The binder covered a mostly helical face of FeoB, a ferrous iron transport protein from Bacillota. Hydrophobic side chains filled the middle of this surface, with glutamates along its edge and an aromatic loop at one end.

Target sequence: MNTKNSITTNDKKVYLVGSPNVGKSVIFNYLTDSYALVSNYPGTTVELSTGKILIEGQVVRLIDTPGIYSLYFPISEEEKVTRKVLMTGNPDLVIHVIDAKNIEKMLVMTFELLELGYNLILVLNIIDEAKKLGISINTELLSNILGIPVVGTVSITGQGMRELFFLISKMVI

The starting design was a 65-residue minibinder with two helices: MKKIKKLKKEVKKYKKDVVKAFKILRKVSENSDKDSEEYIKARDDFFKALSKFDKALKKLFKNEQ

Structure prediction before any mutation:
Amino acid sequence: MNTKNSITTNDKKVYLVGSPNVGKSVIFNYLTDSYALVSNYPGTTVELSTGKILIEGQVVRLIDTPGIYSLYFPISEEEKVTRKVLMTGNPDLVIHVIDAKNIEKMLVMTFELLELGYNLILVLNIIDEAKKLGISINTELLSNILGIPVVGTVSITGQGMRELFFLISKMVI
Amino acid sequence: MKKIKKLKKEVKKYKKDVVKAFKILRKVSENSDKDSEEYIKARDDFFKALSKFDKALKKLFKNEQ
Repeated sequence: MNTKNSITTNDKKVYLVGSPNVGKSVIFNYLTDSYALVSNYPGTTVELSTGKILIEGQVVRLIDTPGIYSLYFPISEEEKVTRKVLMTGNPDLVIHVIDAKNIEKMLVMTFELLELGYNLILVLNIIDEAKKLGISINTELLSNILGIPVVGTVSITGQGMRELFFLISKMVI
Repeated sequence: MKKIKKLKKEVKKYKKDVVKAFKILRKVSENSDKDSEEYIKARDDFFKALSKFDKALKKLFKNEQ
């Protein structure tokens, strides 16, 4: 048992990943109650935001990563940093946030993460807009097919966020 | 319902095809430039497999409702 209350190497680490403009920052702010510490990834000017989630008396670090579409097709220096952070960070959990309106393109990284063996949650954000467009999504069925938890969210209103918090708790504690 | 079970089997088959295509792409991406014909083919095969998976998944969702 660590008596120093260390929050560096012993804290559970959860990585929040997703492409730009999927509502990832709103989800980050909801989970961390809008508290973040911003620092550069070593040897770069790329910023990472780290927040904390308190679960059953334990600190869980939530790392918000720069937007990325794929681990194996990175285009930007920010995407290359995100890839490196994931590959070297030994995450206890990865949360992949995608826009429910663009599932086909955004499942690319989901499959990459699955095949690399990460402990993974898929979040389908903006699910209310997908429904308005007539896009039929069954998250329970998708979860069974992919073999991972799938949560539909509307991060602006908070719909699905309690379920997401519960899943994080169950999977890291 | 035989129709739903066949659709689920089809989706699961295409999932396996996506996984296989990704394993090939992962190996190629570590050994080849992104401009190489080998990389481009592996990438295209992966996206084609994913498109088939997506189409089957959409069909399954419509029949579940």

All structures and effects on binding described here came from computation rather than experiment. Each mutant was built on and compared with the template, meaning the best design up to that point. Residues numbered up to 65 belong to the binder, and higher numbers to the target.

V11I/K23E/R43K/F47L was predicted to be strongly deleterious, and the mutant could not be placed reliably. In the template, binder Val11 lay against target Ile145, Arg43 against Phe73, and Phe47 against Phe73 and Val108. Losing the ring at 47 or putting an acid at 23, near Glu115, could each have hurt.

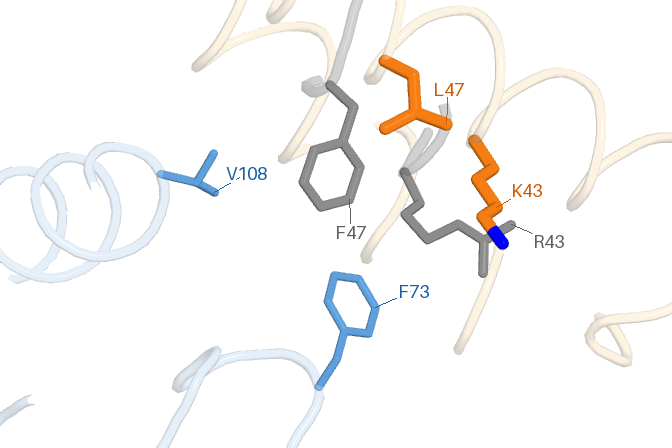
F47L and R43K beside target Phe73 and Val108, with old side chains in gray, new ones in orange and target residues in blue. Throughout, dashed lines are the polar contacts of just the one model drawn; the text goes by what most predictions agree on, which may be fewer bonds.

With V18I/V19H/K23H/L60F, predicted binding was also far weaker, and the pose was uncertain. Val18, Val19 and Leu60 had met target Phe111, Glu115 and Leu141, respectively. All three replacements were larger, so crowding was a possible cause.

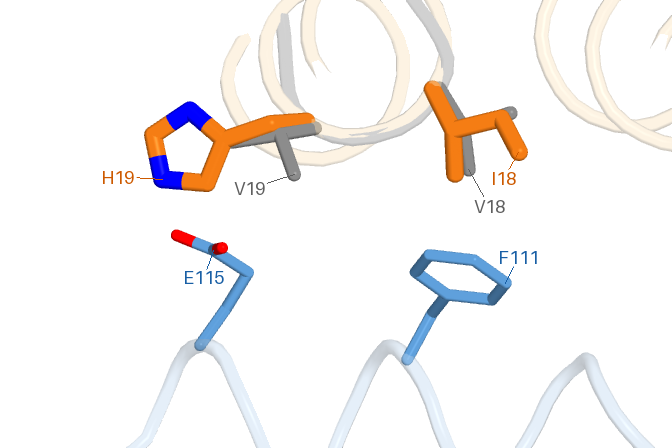
V19H and V18I laid onto the template's pose, near target Phe111 and Glu115.

F22M/F47T was predicted to be neutral. Met22 kept the phenylalanine's contacts with target Tyr72 and Glu112 but not Glu115. Thr47 fell away from Phe73 and Val108, while Ser29 reached Phe73. Apparently neither ring was indispensable, and the template stayed unchanged.

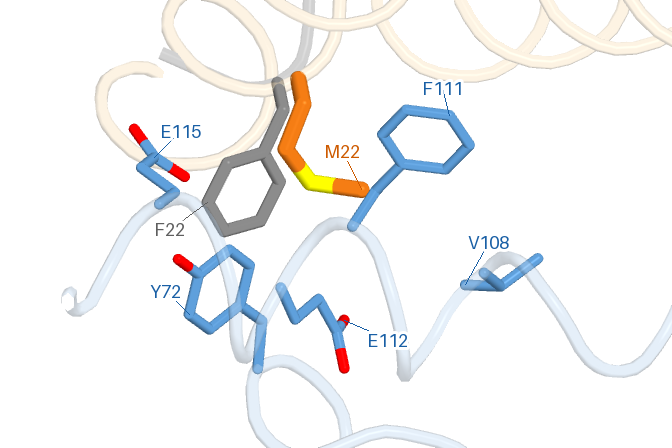
F22M among target Tyr72, Phe111, Glu112 and Glu115.

Predicted affinity fell sharply with Y39I/L60V, which left no trustworthy pose. Tyr39 had rested on target Phe73 and Leu60 on Leu141. The smaller, beta-branched replacements may have lacked reach, and such residues also tend to suit helices less well.

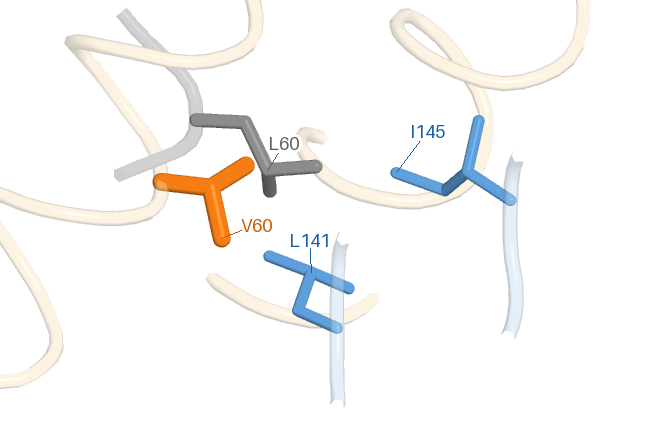
L60V near target Leu141 and Ile145.

F22M/K58R raised predicted affinity greatly and became the template. Met22 preserved the contacts with target Tyr72, Glu112 and Glu115. Lys58 had made no lasting contact, whereas Arg58 formed a salt bridge with Glu104, and binder Arg26 gained another with Glu115. Pairing these acids plausibly drove the improvement, though neither mutation was tested alone.

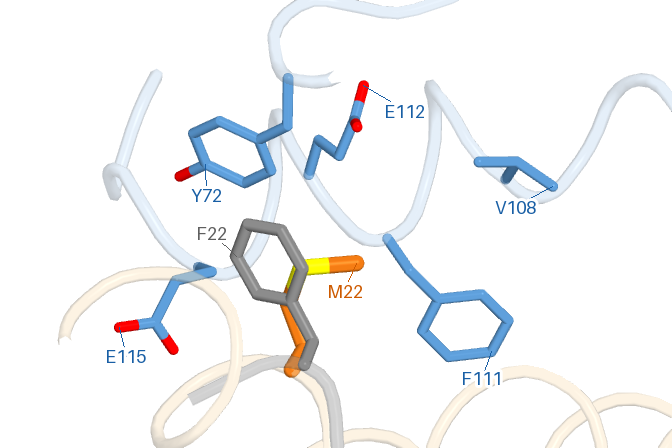
F22M beside target Tyr72, Glu112 and Glu115.

K15V/D54N was predicted to be highly beneficial and was carried forward in turn. Val15 kept the lysine's contact with target Phe111 and exchanged Leu146 for Ile145, while binder Lys8 and Lys12 gained hydrogen bonds to Asn144. Asn54 lay against Glu104 as the aspartate had, but without its negative charge, which probably relieved repulsion.

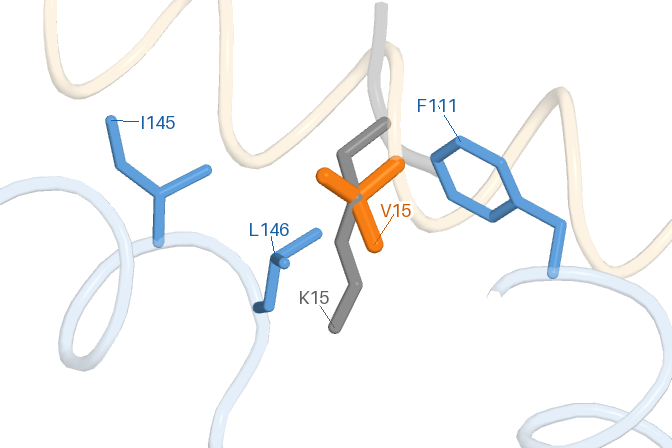
K15V with target Phe111, Ile145 and Leu146.

For R26F/L60Y, predicted binding was much weaker and no dependable pose emerged. Arg26 had lain along target Tyr72 and paired with Glu115, and phenylalanine could not supply that charge. Tyrosine may also have fitted poorly where Leu60 had met Leu141 and Ile145.

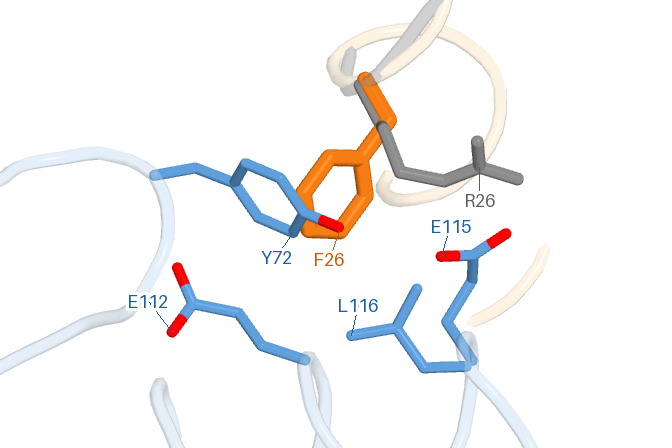
R26F superimposed on the template's pose, near target Tyr72, Glu112 and Glu115.

K12T/V18F brought a large fall in predicted affinity. Thr12 lost the lysine's hydrogen bond to target Asn144 and its contact with Ile145, and Lys8 also let go of Asn144. Phe18 reached Val108 as well as Phe111, but added contact did not mean a better fit: the ring may have displaced this part of the first helix.

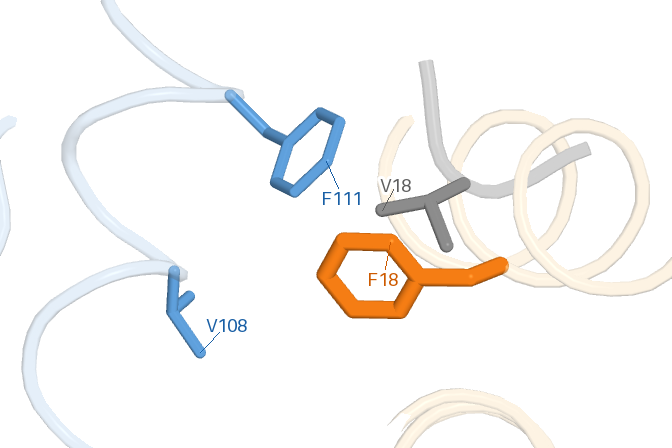
V18F against target Val108 and Phe111.

V15A/R43K/L60F/F61L was predicted to be severely deleterious, with the binder's position left in doubt. Val15 had covered target Phe111 and Ile145, and Phe61 had spanned Ile137, Asn138 and Leu141. Shrinking both while enlarging Leu60 may have spoiled the hydrophobic fit. Arg43 had only grazed Phe73.

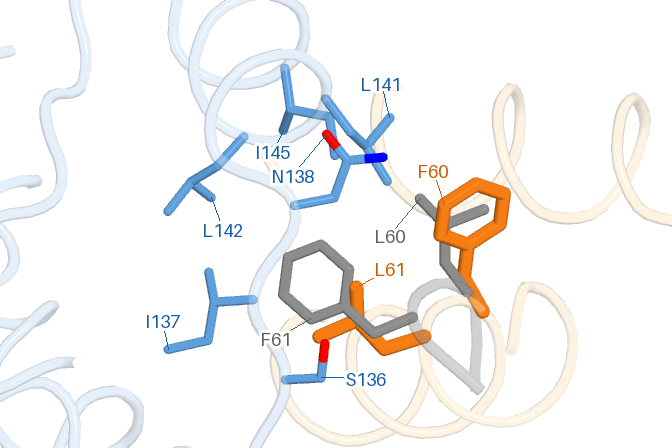
F61L and L60F near target Ile137, Asn138, Leu141 and Ile145.

Predicted binding weakened greatly with R26K/K34R/R58M/E64D. Lys26 kept target Tyr72 but lost the salt bridge to Glu115, and Met58 touched Glu104 without being able to pair with it. Those losses were the likeliest cause, since the loop residue at 34 stayed peripheral and Asp64 retained the hydrogen bond to Asn138.

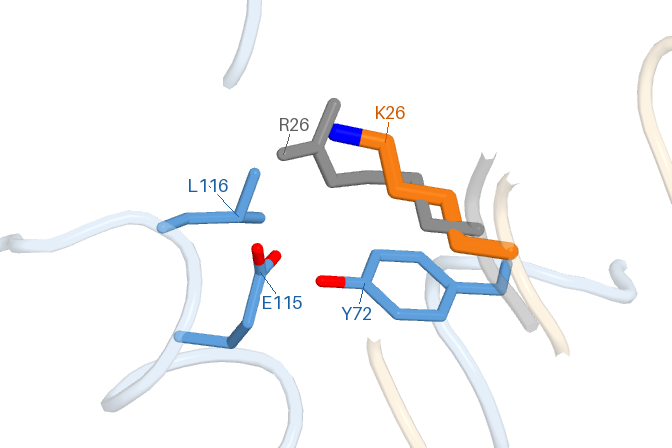
R26K near target Tyr72, Glu115 and Leu116.

V15K/V18T/Y39F/E64D was predicted to be beneficial and became the template. The restored Lys15 lay across target Phe111 and Leu146 and hydrogen bonded to the Leu146 backbone. Thr18 stayed on Phe111, Phe39 settled onto Phe73 where tyrosine had only brushed it, and Asp64 kept its bond to Asn138 while adding Leu141. Binder Phe46, Phe47 and Leu50 also gained hydrophobic contacts, suggesting closer seating overall. The reversal at 15 hinted that D54N had mattered more than K15V earlier.

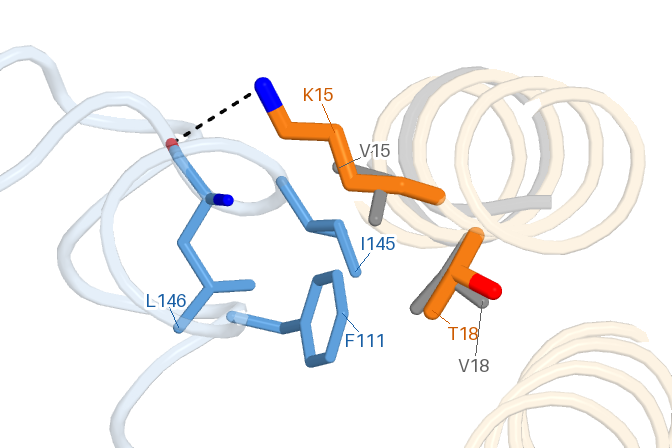
V15K and V18T with target Phe111, Ile145 and Leu146.

Predicted affinity fell with S29R/F39L/L57Y/L60Y. Arg29 and Tyr57 made new hydrogen bonds to the target backbone at Tyr72 and Asn138, Tyr60 added Ile145, and Leu39 still touched Phe73. However, Arg29 came close to the like-charged target Arg83, Phe47 left Phe73, and Asn54 lost a hydrogen bond to the Glu104 backbone. These costs may have outweighed the gains.

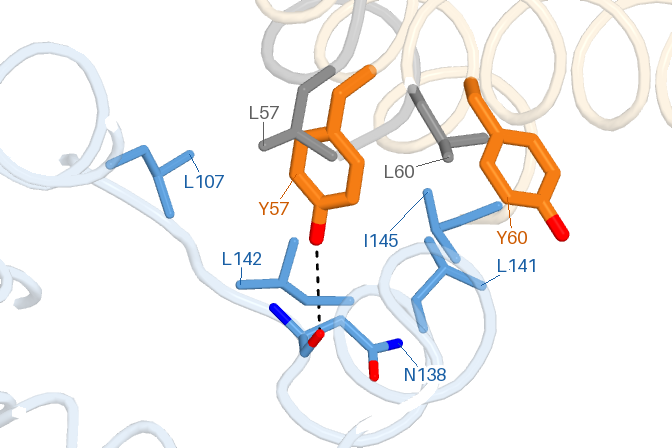
L57Y and L60Y beside target Asn138, Leu141, Leu142 and Ile145.

K12G/K23F/F46V/R58V was likewise predicted to be deleterious. Gly12 gave up target Asn144 and Ile145, Val46 no longer reached Val108 or Phe111, and Val58 lost the salt bridge with Glu104. Phe23 remained against Glu115, as lysine had. Any of the shortened side chains could have been responsible.

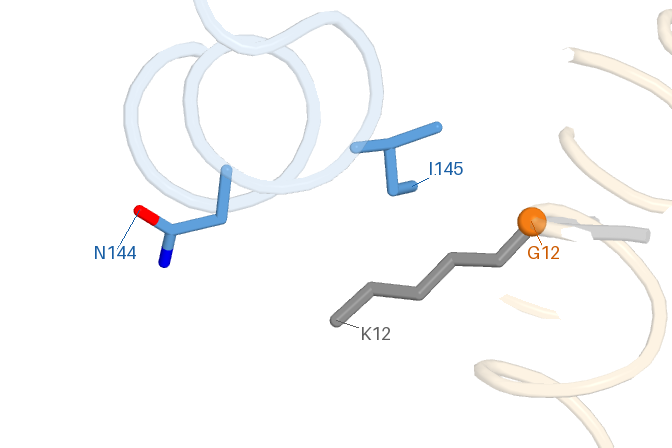
K12G near target Asn144 and Ile145.

K8Y/V19A left predicted binding essentially unchanged and was not kept. Tyr8 added target Ile145 to the lysine's contact with Leu141, while Ala19 drew back from Phe111 and Glu115. Lys12 and Lys15 lost their hydrogen bonds, so gains and losses may have cancelled.

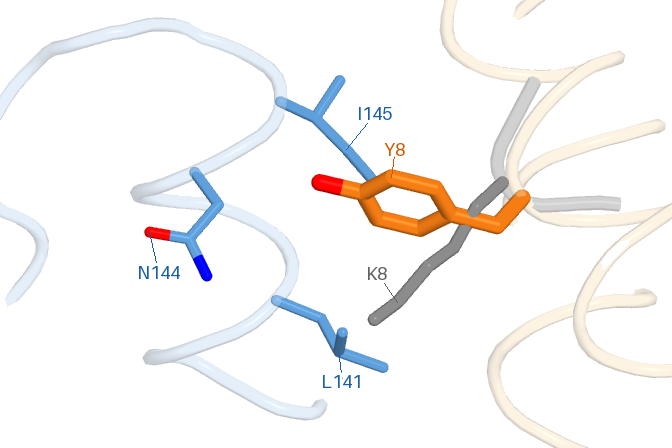
K8Y with target Leu141, Asn144 and Ile145.

K8Y/K16E was predicted to be neutral too. Tyr8 again covered target Leu141 and Ile145, and Lys12 again lost its bond to Asn144, which suggested that this bond was replaceable. Position 16 stayed clear of the target with either charge.

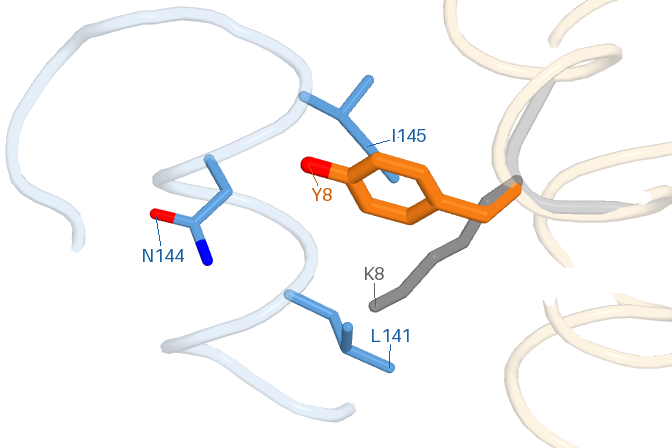
K8Y next to target Leu141, Asn144 and Ile145.

With K13R/R26K, predicted binding was weaker. Neither residue at 13 engaged the target, which pointed to position 26. Lys26 touched Tyr72, Glu115 and Leu116 but, as before, formed no salt bridge, and a new one from Lys23 to Glu115 did not make up the difference. Arginine's longer reach and broad guanidinium group seemed to matter beyond charge alone.

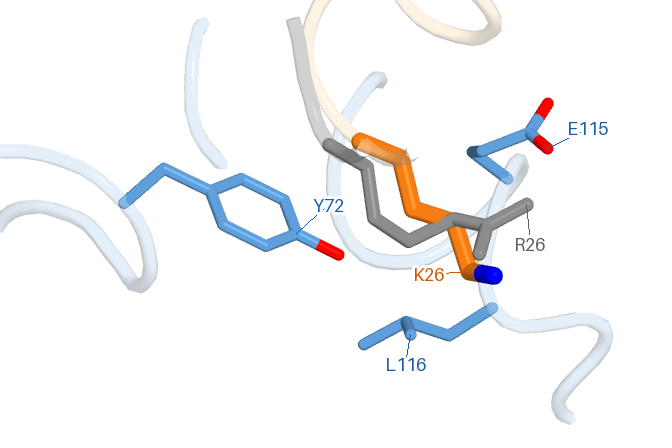
R26K beside target Tyr72, Glu115 and Leu116.

Predicted affinity held steady with V11A/Y14R/V19A/D64S, so the template was retained. Ala11 still met target Ile145, position 14 remained outside the interface, and Ala19 again loosened its contacts with Phe111 and Glu115. Ser64 lost Leu141 but kept the hydrogen bond to Asn138, suggesting that a small polar group sufficed there.

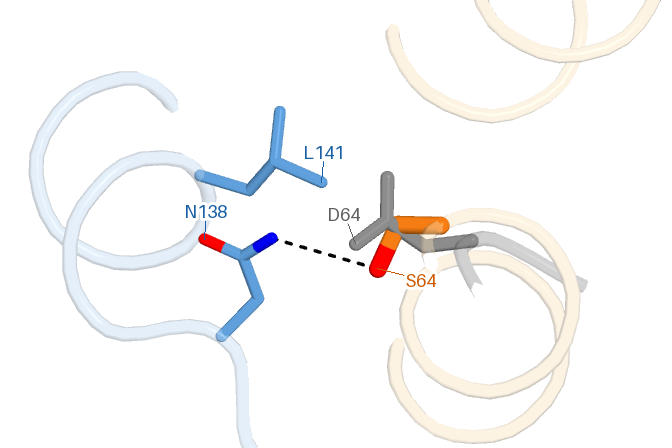
D64S near target Asn138 and Leu141.

K12Y/K15L/F53Y/R58Y was predicted to be strongly deleterious and gave no credible pose. It removed the side chains that had bonded to target Asn144, the Leu146 backbone and Glu104. It also added a hydroxyl to Phe53, whose place against Phe111 and Ile145 probably offered no polar partner.

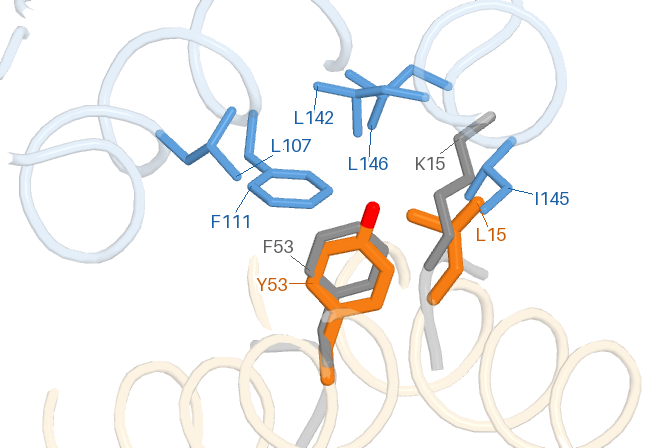
F53Y and K15L among target Leu107, Phe111, Ile145 and Leu146.

F39L/F53M lowered predicted affinity steeply. Leu39 lost target Phe73, Met53 kept Phe111 but lost Ile145, and binder Lys8 and Lys12 came away as well. Removing rings from two distant parts of the second helix appeared to loosen the interface, although their shares could not be separated.

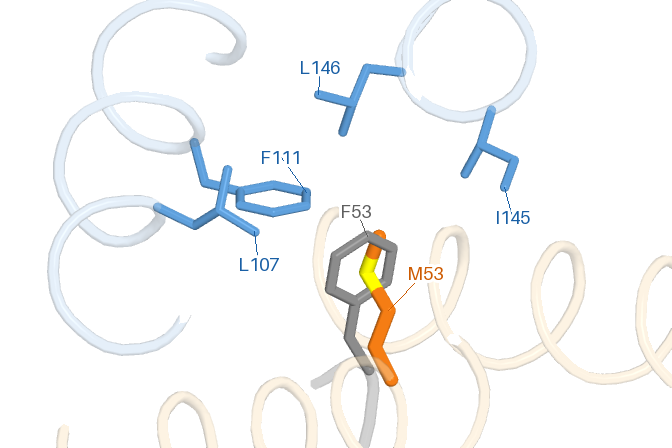
F53M with target Leu107, Phe111, Ile145 and Leu146.

The best design overall was therefore the template set by V15K/V18T/Y39F/E64D. It differed from the start by V18T/F22M/Y39F/D54N/K58R/E64D, with a confidently modelled interface and far stronger predicted binding.

Final sequence: MKKIKKLKKEVKKYKKDTVKAMKILRKVSENSDKDSEEFIKARDDFFKALSKFNKALRKLFKNDQ

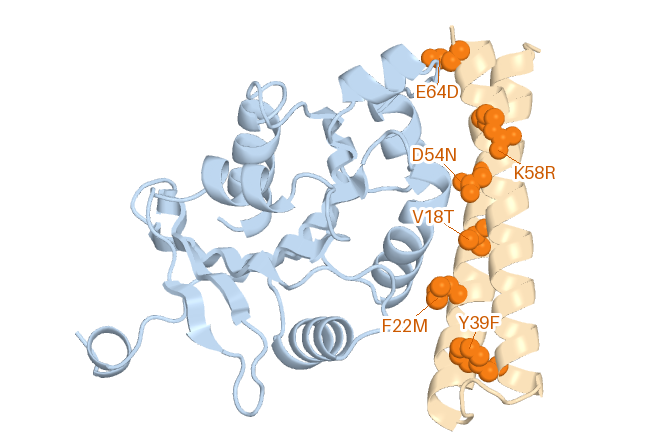
The final complex, with the target in pale blue, the binder in pale orange and side chains that differ from the start as orange spheres.

The predictions favored a hydrophobic center flanked by well-placed charges, though combined mutations left individual contributions uncertain. Binder Phe46, Leu50 and Phe53 covered the patch formed by target Val108, Phe111 and Ile145, with a compact residue at 18 and methionine at 22 alongside. An aromatic ring at 39 suited Phe73 at one end, while Leu57, Leu60 and Phe61 suited Leu141 and Leu142 at the other. Along the edge, the preferred residues were arginine at 26 for Glu115, arginine at 58 and neutral asparagine at 54 for Glu104, and a hydrogen-bonding residue at 64 for Asn138. Lysines at 12 and 15 served the stretch from Asn144 to Leu146, whereas positions 8, 11, 14, 16 and 19 allowed some variation. The predictions argued against an acid facing Glu104, a positive charge near Arg83, extra bulk at 18, trimming the rings at 39, 46, 53 and 61, and replacing Leu60 or either salt-bridging arginine.